Student: A phenylalanine on one of the target's helices sits in the middle of this site. The target is a colicin D immunity protein domain-containing protein from Burkholderiales: MSNASIQTLHDALNSLRDGDINVAAFCEAWRAQSDLLKRLPPRYEEVAEDLLGRLEAGSLFTEESCSFSQEDLLNNLAVWLHKAEKTLV

The starting binder is a nanobody: QVKLEESGGGLVQAGGSLRLSCAASGRTFEIRAYGWFRQTPGKERELVAAILVRGGAQHYADSVKGRFTISRDNAKSTVYLQMNSLKPEDTAVYYCAARLYSDPRIYWGPGTQVTVSS

Modelled complex:
């Protein structure tokens, strides 16, 4: 169960980086892992939601901007996931 | 169905501050997010900052992080851009933008000029 949840989050992040899904679908997939979030300290959910919200805010205007980068946010989400995985083992 | 009007632009010396306002009117309850863009002559416009109406999450361009702050007054349907530590490269026309829940279009204000002198 938890191994499948972690894999789902990794797959979603990779799909977003590859352009296979948009930010809306990515955020839905990450937020759907509520059972995983309940097994982590509450701060993990707070940090994840802050990062997801920032990603959403920028994404609503992406097509209109000549210089838009989400890379820092995606990197922070990857770090979050790595820390979450270590905490659950 | 939504109209945006910017104000607060002008001439300011480098290192100074300005506060831009954007008043929204019309069907403002449909607004999902506000954005501030800027555009210099000969260049494409760029997103400077954005804020979600629900939750208030904020995004900033790297070039303005730590210097600019987007905020919103729910009661007045007004969004602000506080610009501190201004640099000559911040000189641009600044546009307020809105994205609605049900309309795929971006609504734009007419823009306000900000000029930062050295």

What surrounds that ring?

Tutor: With each chain numbered sequentially, it is the target's Phe61, enclosed by the binder's Ala33, Phe37, Leu47, Ala50, Arg99 and Ile106. All structures and binding effects here are computed rather than measured, and may be mistaken. Each variant is compared with the template, the best design so far.

Student: Is the Ala57→Leu variant, in the binder's CDR2, a stronger or weaker binder than the template?

Tutor: Much weaker, in the prediction. The alanine rests against the target's Gly53, whereas leucine yields no reliable complex. A bulky, branched side chain may not fit so near the helix.

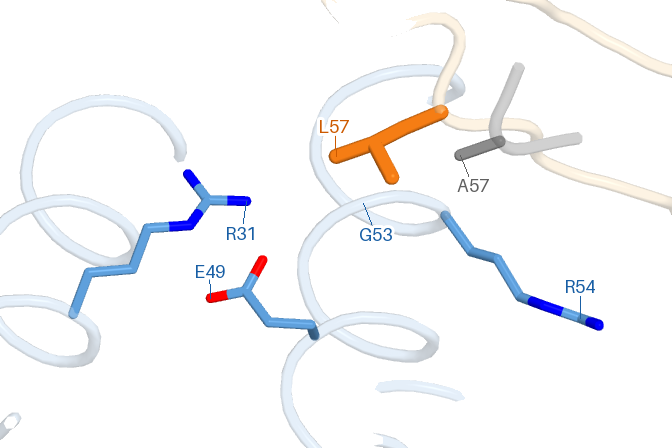
Ala57→Leu near the target's Gly53 and Arg54, with the old side chain gray, the new one orange and target residues blue. Dashes in these pictures mark polar contacts in a single prediction; some don't hold up in repeat predictions, and the text doesn't count them.

Student: After Ala57→Asn with Ile106→Tyr in CDR3, does the binder attach better?

Tutor: Yes, it is predicted to, and this becomes the template. Asn57 keeps the target's Gly53 contact, reaches Arg54 and hydrogen-bonds to the Asp50 backbone. Tyr106 retains isoleucine's contacts with the target's Phe61 and Glu64, adding Glu63 and a hydrogen bond to the Leu60 backbone. The binder's Gln58 also gains a backbone hydrogen bond with Arg54. Either mutation, or both, could be responsible.

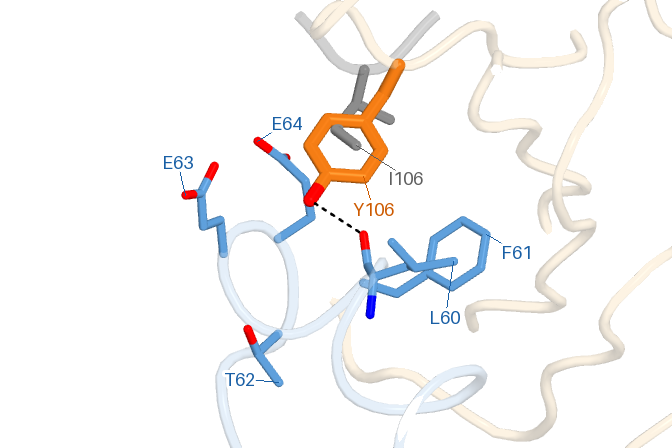
Ile106→Tyr beside the target's Leu60, Phe61, Glu63 and Glu64.

Student: With Tyr34→Phe in CDR1 and Leu52→Lys in CDR2, is binding tightened or loosened?

Tutor: Greatly loosened, by the look of the model. Either ring at 34 only grazes the target's Phe61. Leu52 lies against the target's Gly53, Glu56 and Ala57; lysine forms a salt bridge with Glu56 but approaches the target's positive Arg31. Repulsion may outweigh the bridge, though the two mutations cannot be separated.

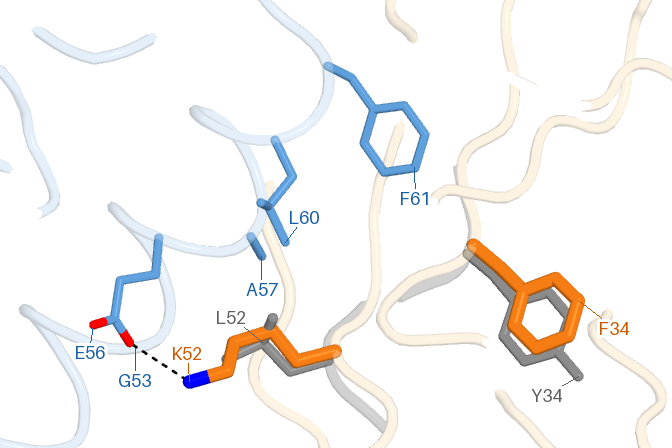
Leu52→Lys and Tyr34→Phe with the target's Gly53, Glu56, Ala57 and Phe61.

Student: Does Gly55→Tyr in CDR2, together with Tyr106→Ile, strengthen binding?

Tutor: No, predicted binding gets weaker. Neither residue at 55 touches the target consistently. Isoleucine gives up the target's Glu63 and the Leu60 hydrogen bond, and the binder's Asn57 loses its bond to Asp50. The reversion looks the likelier cause, but replacing a flexible glycine could also matter.

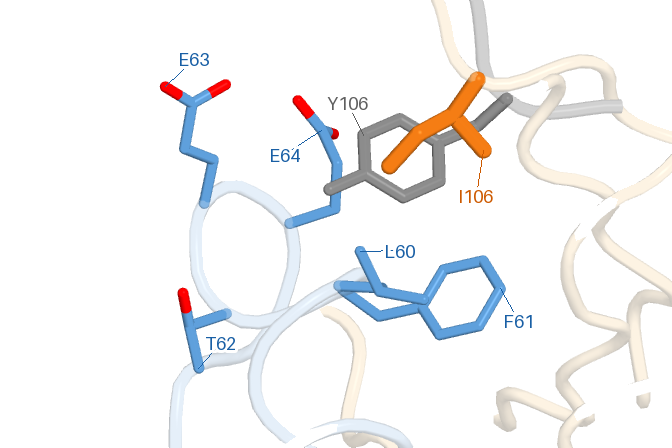
Tyr106→Ile beside the target's Leu60, Phe61, Glu63 and Glu64.

Student: Where does Tyr101→Ser, in CDR3, stand relative to the template?

Tutor: Far behind in predicted binding. Neither side chain has a lasting target contact, so direct contacts don't explain it. The binder's Asn57 loses its Asp50 bond and Arg99 its packing against Leu60, so perhaps the tyrosine supports the binding loops.

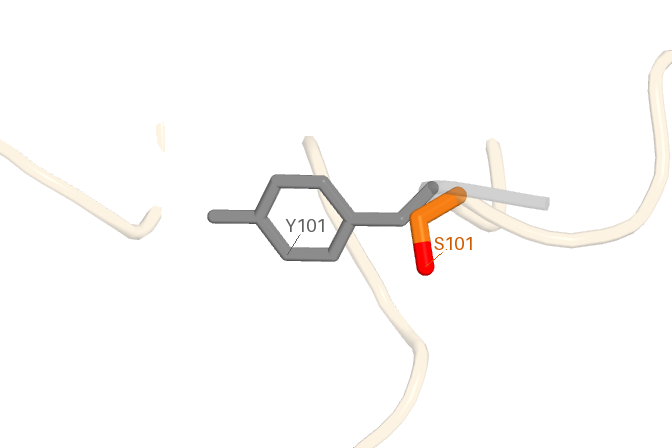
Tyr101→Ser, with no target residue close enough to be drawn.

Student: Which way does Arg32→Leu in CDR1, paired with Leu52→His, shift affinity?

Tutor: Downward; predicted affinity drops sharply. In this template, Arg32 forms a salt bridge with the target's Glu56 and leans on Leu60, while Leu52 covers the adjoining helix surface. The variant has no dependable placement, and either replacement could be the cause.

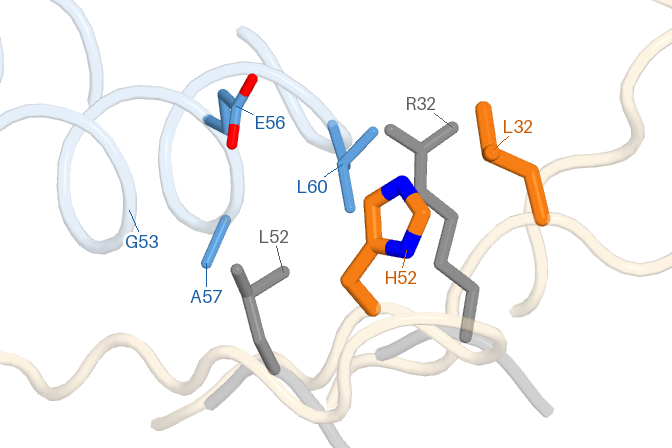
Arg32→Leu and Leu52→His with the target's Gly53, Glu56, Ala57 and Leu60.

Student: Does Arg99→Lys, in CDR3, make a stronger or weaker binder?

Tutor: A weaker one, as modelled. Arginine touches the target's Leu60 and Phe61 and hydrogen-bonds to the Leu60 backbone; lysine keeps only Phe61. The charge is unchanged, so the reach and flat shape of arginine's guanidinium group probably matter.

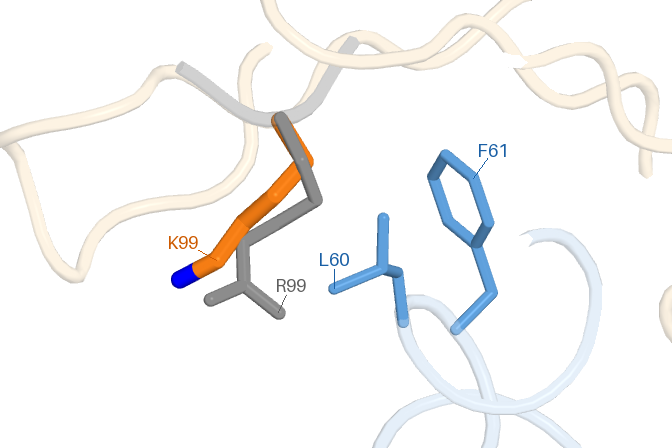
Arg99→Lys beside the target's Leu60 and Phe61.

Student: Does the binder attach better with Leu52→His alone?

Tutor: No, it is expected to attach far less well. Leucine's fit over the target's Gly53, Glu56 and Ala57 gives way to no convincing complex, even with the binder's Arg32 intact. A rigid, polar ring seems ill-suited to this patch of small residues.

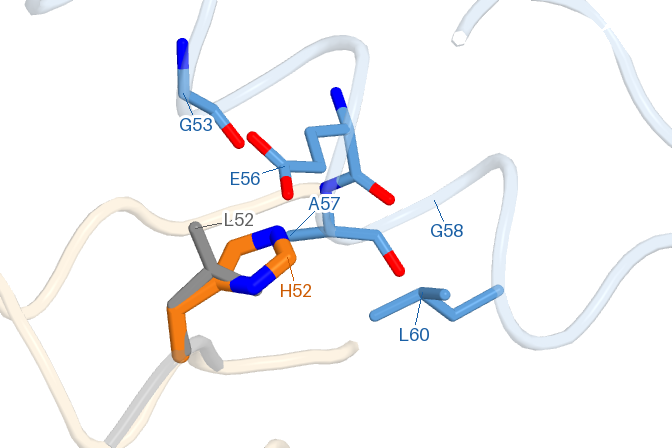
Leu52→His laid onto the earlier design's pose, near the target's Gly53, Glu56 and Ala57.

Student: Does His59→Asn, in CDR2, tighten or loosen binding?

Tutor: It tightens it in the prediction, and is carried into the template. Histidine touches the target's Ala57, Gly58 and Phe68. Asparagine trades Ala57 for Arg54 and hydrogen-bonds to both the Arg54 backbone and Gln70. Its compact amide can donate and accept hydrogen bonds, which apparently suits this pocket. The binder's Ala61 also meets Phe68, although framework contacts with the target's Ser65 and Cys66 are lost.

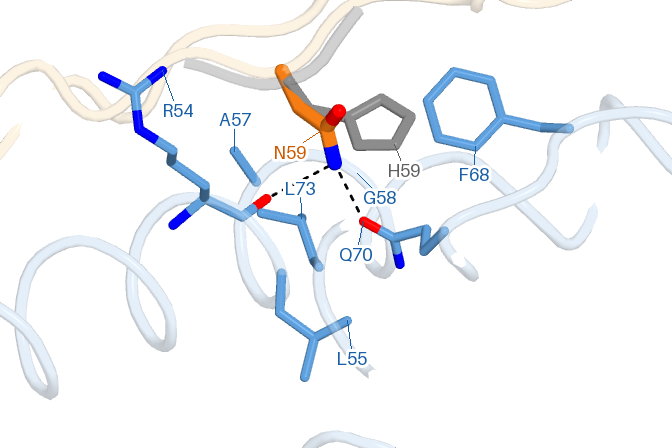
His59→Asn among the target's Arg54, Gly58, Phe68 and Gln70.

Student: Does Tyr106→Phe strengthen binding?

Tutor: No, computed binding weakens. The ring still meets the target's Phe61, but the Leu60 hydrogen bond and Glu64 contact disappear, as does a salt bridge from the binder's Lys65 to the target's Asp72. Only a hydroxyl is removed, suggesting that it anchors the ring.

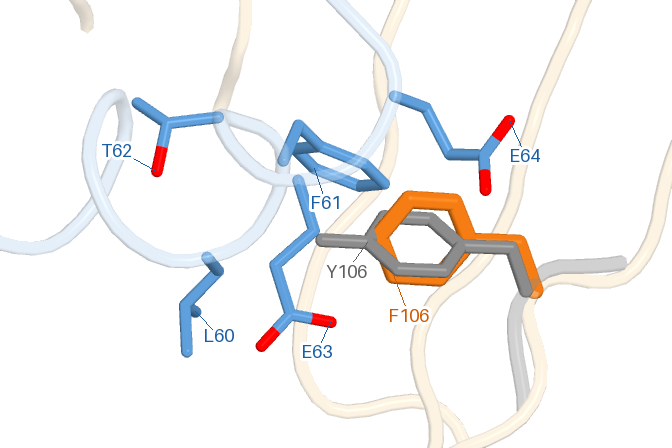
Tyr106→Phe beside the target's Leu60, Phe61 and Glu64.

Student: Is Arg32→Trp ahead of the template or behind it?

Tutor: Far behind, by prediction. Arginine lies along the target's Leu60, while tryptophan leaves the binder without a credible position. A broad, stiff indole may be unable to follow the path of that slender, charged chain.

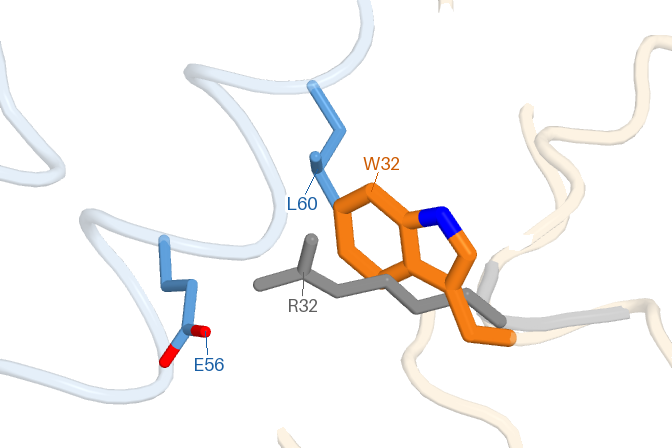
Arg32→Trp laid onto the earlier design's pose, near the target's Glu56 and Leu60.

Student: Which way does affinity move with Arg99→Asn and Tyr106→Asp?

Tutor: Steeply downward, the model suggests. Asn99 keeps the hydrogen bond to the target's Leu60 backbone but no longer packs against that residue. Asp106 loses tyrosine's hydrogen bond and puts a negative charge near the target's Glu64. Both still touch Phe61, so thinner packing and repulsion may each contribute.

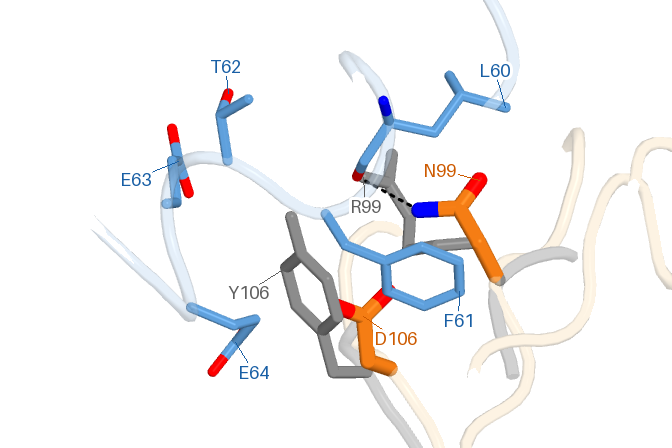
Arg99→Asn and Tyr106→Asp with the target's Leu60, Phe61 and Glu64.

Student: With Asn59 now in the template, does Leu52→His give a stronger or weaker binder?

Tutor: Again a much weaker one, as computed. Histidine merely brushes the target's Ala57 and Leu60, where leucine sits snugly on Gly53, Glu56 and Ala57. The neighboring improvement does not appear to compensate.

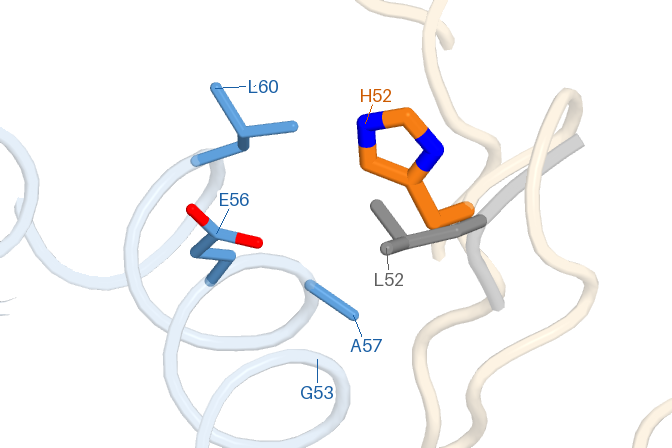
Leu52→His near the target's Gly53, Glu56, Ala57 and Leu60.

Student: After Arg32→Tyr and Tyr106→Ile, does the binder attach better?

Tutor: No, predicted attachment is far poorer, with no trustworthy complex. Both original side chains engage the target's Leu60, by packing and hydrogen bonding respectively. Replacing them together may undermine that hold, but their shares are unknown.

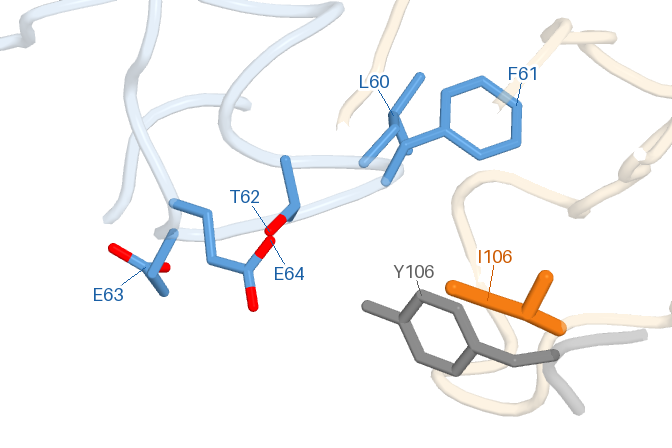
Tyr106→Ile near the target's Leu60, Phe61 and Glu64.

Student: With Leu52→Phe, is binding tightened or loosened?

Tutor: Markedly loosened, going by the prediction, which finds no settled arrangement. Phenylalanine is hydrophobic like leucine, so that property alone seems insufficient. The surface at the target's Gly53, Glu56 and Ala57 probably needs leucine's size and shape too.

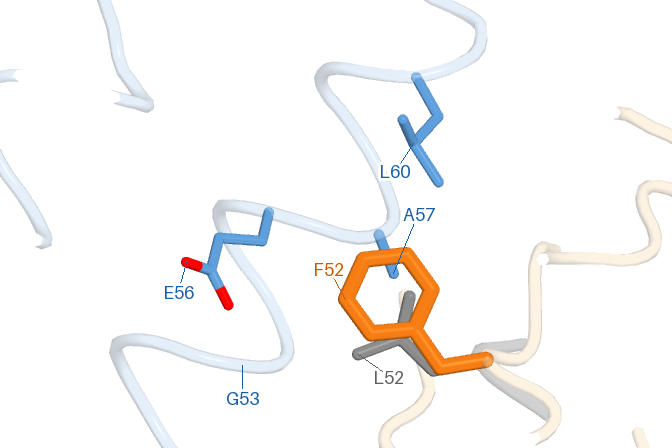
Leu52→Phe near the target's Gly53, Glu56 and Ala57.

Student: Does Ala50→Asp in CDR2, with Tyr106→Asn, strengthen binding?

Tutor: No, modelled binding gets much weaker, and the binder has no reliable placement. Ala50 nestles against the target's Ala57 and Phe61, where burying a charge would probably be costly. Asparagine at 106 also lacks tyrosine's ring and reach, so either mutation may contribute.

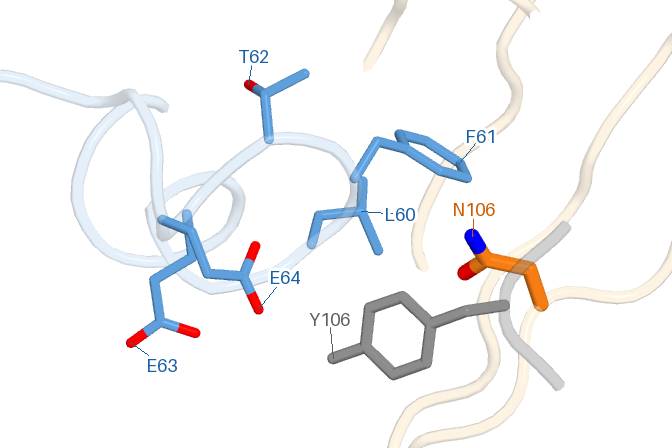
Tyr106→Asn near the target's Leu60, Phe61 and Glu64.

Student: Where does Arg32→Leu with Ala50→Leu stand against the template?

Tutor: Far behind in expected binding, without a convincing complex. Leucine at 50 may crowd the target's Ala57 and Phe61, where alanine fits. But the arginine resting on the target's Leu60 goes too, so crowding is only one possible explanation.

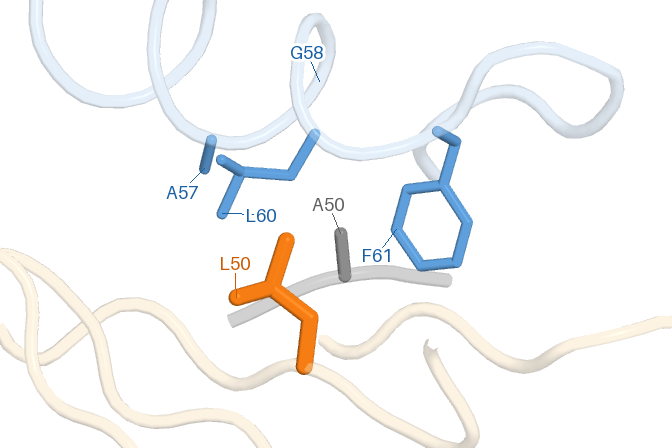
Ala50→Leu near the target's Ala57 and Phe61.

Student: In which direction does Arg99→Gln shift affinity?

Tutor: Downward; a large drop is predicted, and no dependable complex emerges. Glutamine can hydrogen-bond, but is shorter and neutral. As with lysine and asparagine, it presumably cannot reproduce arginine's combined packing and bonding at the target's Leu60 and Phe61.

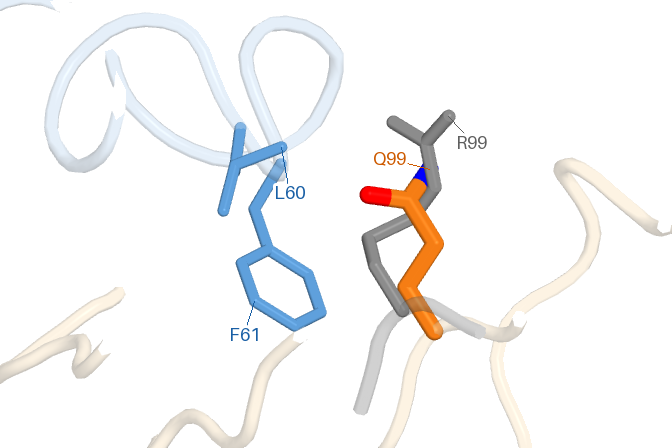
Arg99→Gln beside the target's Leu60 and Phe61.

Student: Which design comes out best overall?

Tutor: The one carrying Ala57→Asn, His59→Asn and Ile106→Tyr: QVKLEESGGGLVQAGGSLRLSCAASGRTFEIRAYGWFRQTPGKERELVAAILVRGGNQNYADSVKGRFTISRDNAKSTVYLQMNSLKPEDTAVYYCAARLYSDPRYYWGPGTQVTVSS

It is predicted to bind far better than the start, although its modelled interface is only moderately certain. Asn57 still touches the target's Gly53 and Arg54, but its earlier hydrogen bond to Asp50 is absent.

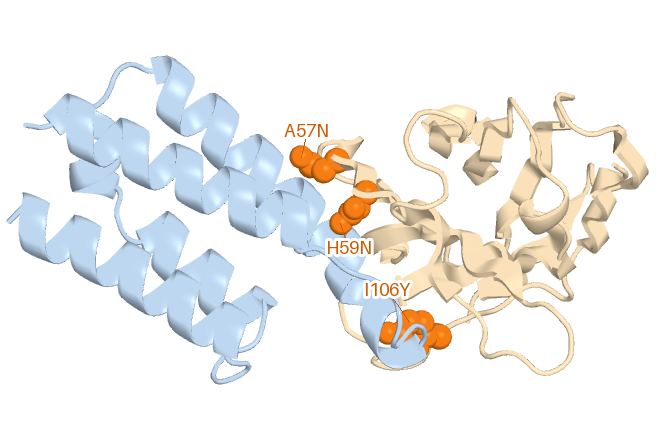
The whole final complex, with the target pale blue, the binder pale orange and side chains that differ from the start as orange spheres.

Student: So what does this target want from a binder?

Tutor: The predictions favor enclosing the target's Phe61 while hydrogen-bonding to the backbone of neighboring Leu60. The binder's Arg99 and Tyr106 do both, with Arg32 lying against Leu60. Framework residues Phe37, Leu47 and Trp108 extend the packing over the target's Phe61, Glu64 and Phe68.

Along the target's helix, they favor compact side chains from CDR2: leucine at 52, and asparagine at 59 to bond with the target's Arg54 and Gln70. Alanine at 50 and asparagine at 57 also seem suitable, although neither position has a single mutation that directly establishes the benefit of that residue over every other change made with it.

They disfavor rings at binder positions 32 and 52, leucine at 57, substitutes for Arg99 and loss of Tyr106's hydroxyl. Less certainly, they argue against charge or bulk at 50, and like charges near the target's Arg31 or Glu64. They also favor keeping the binder's Tyr101, even though it has no steady contact with the target.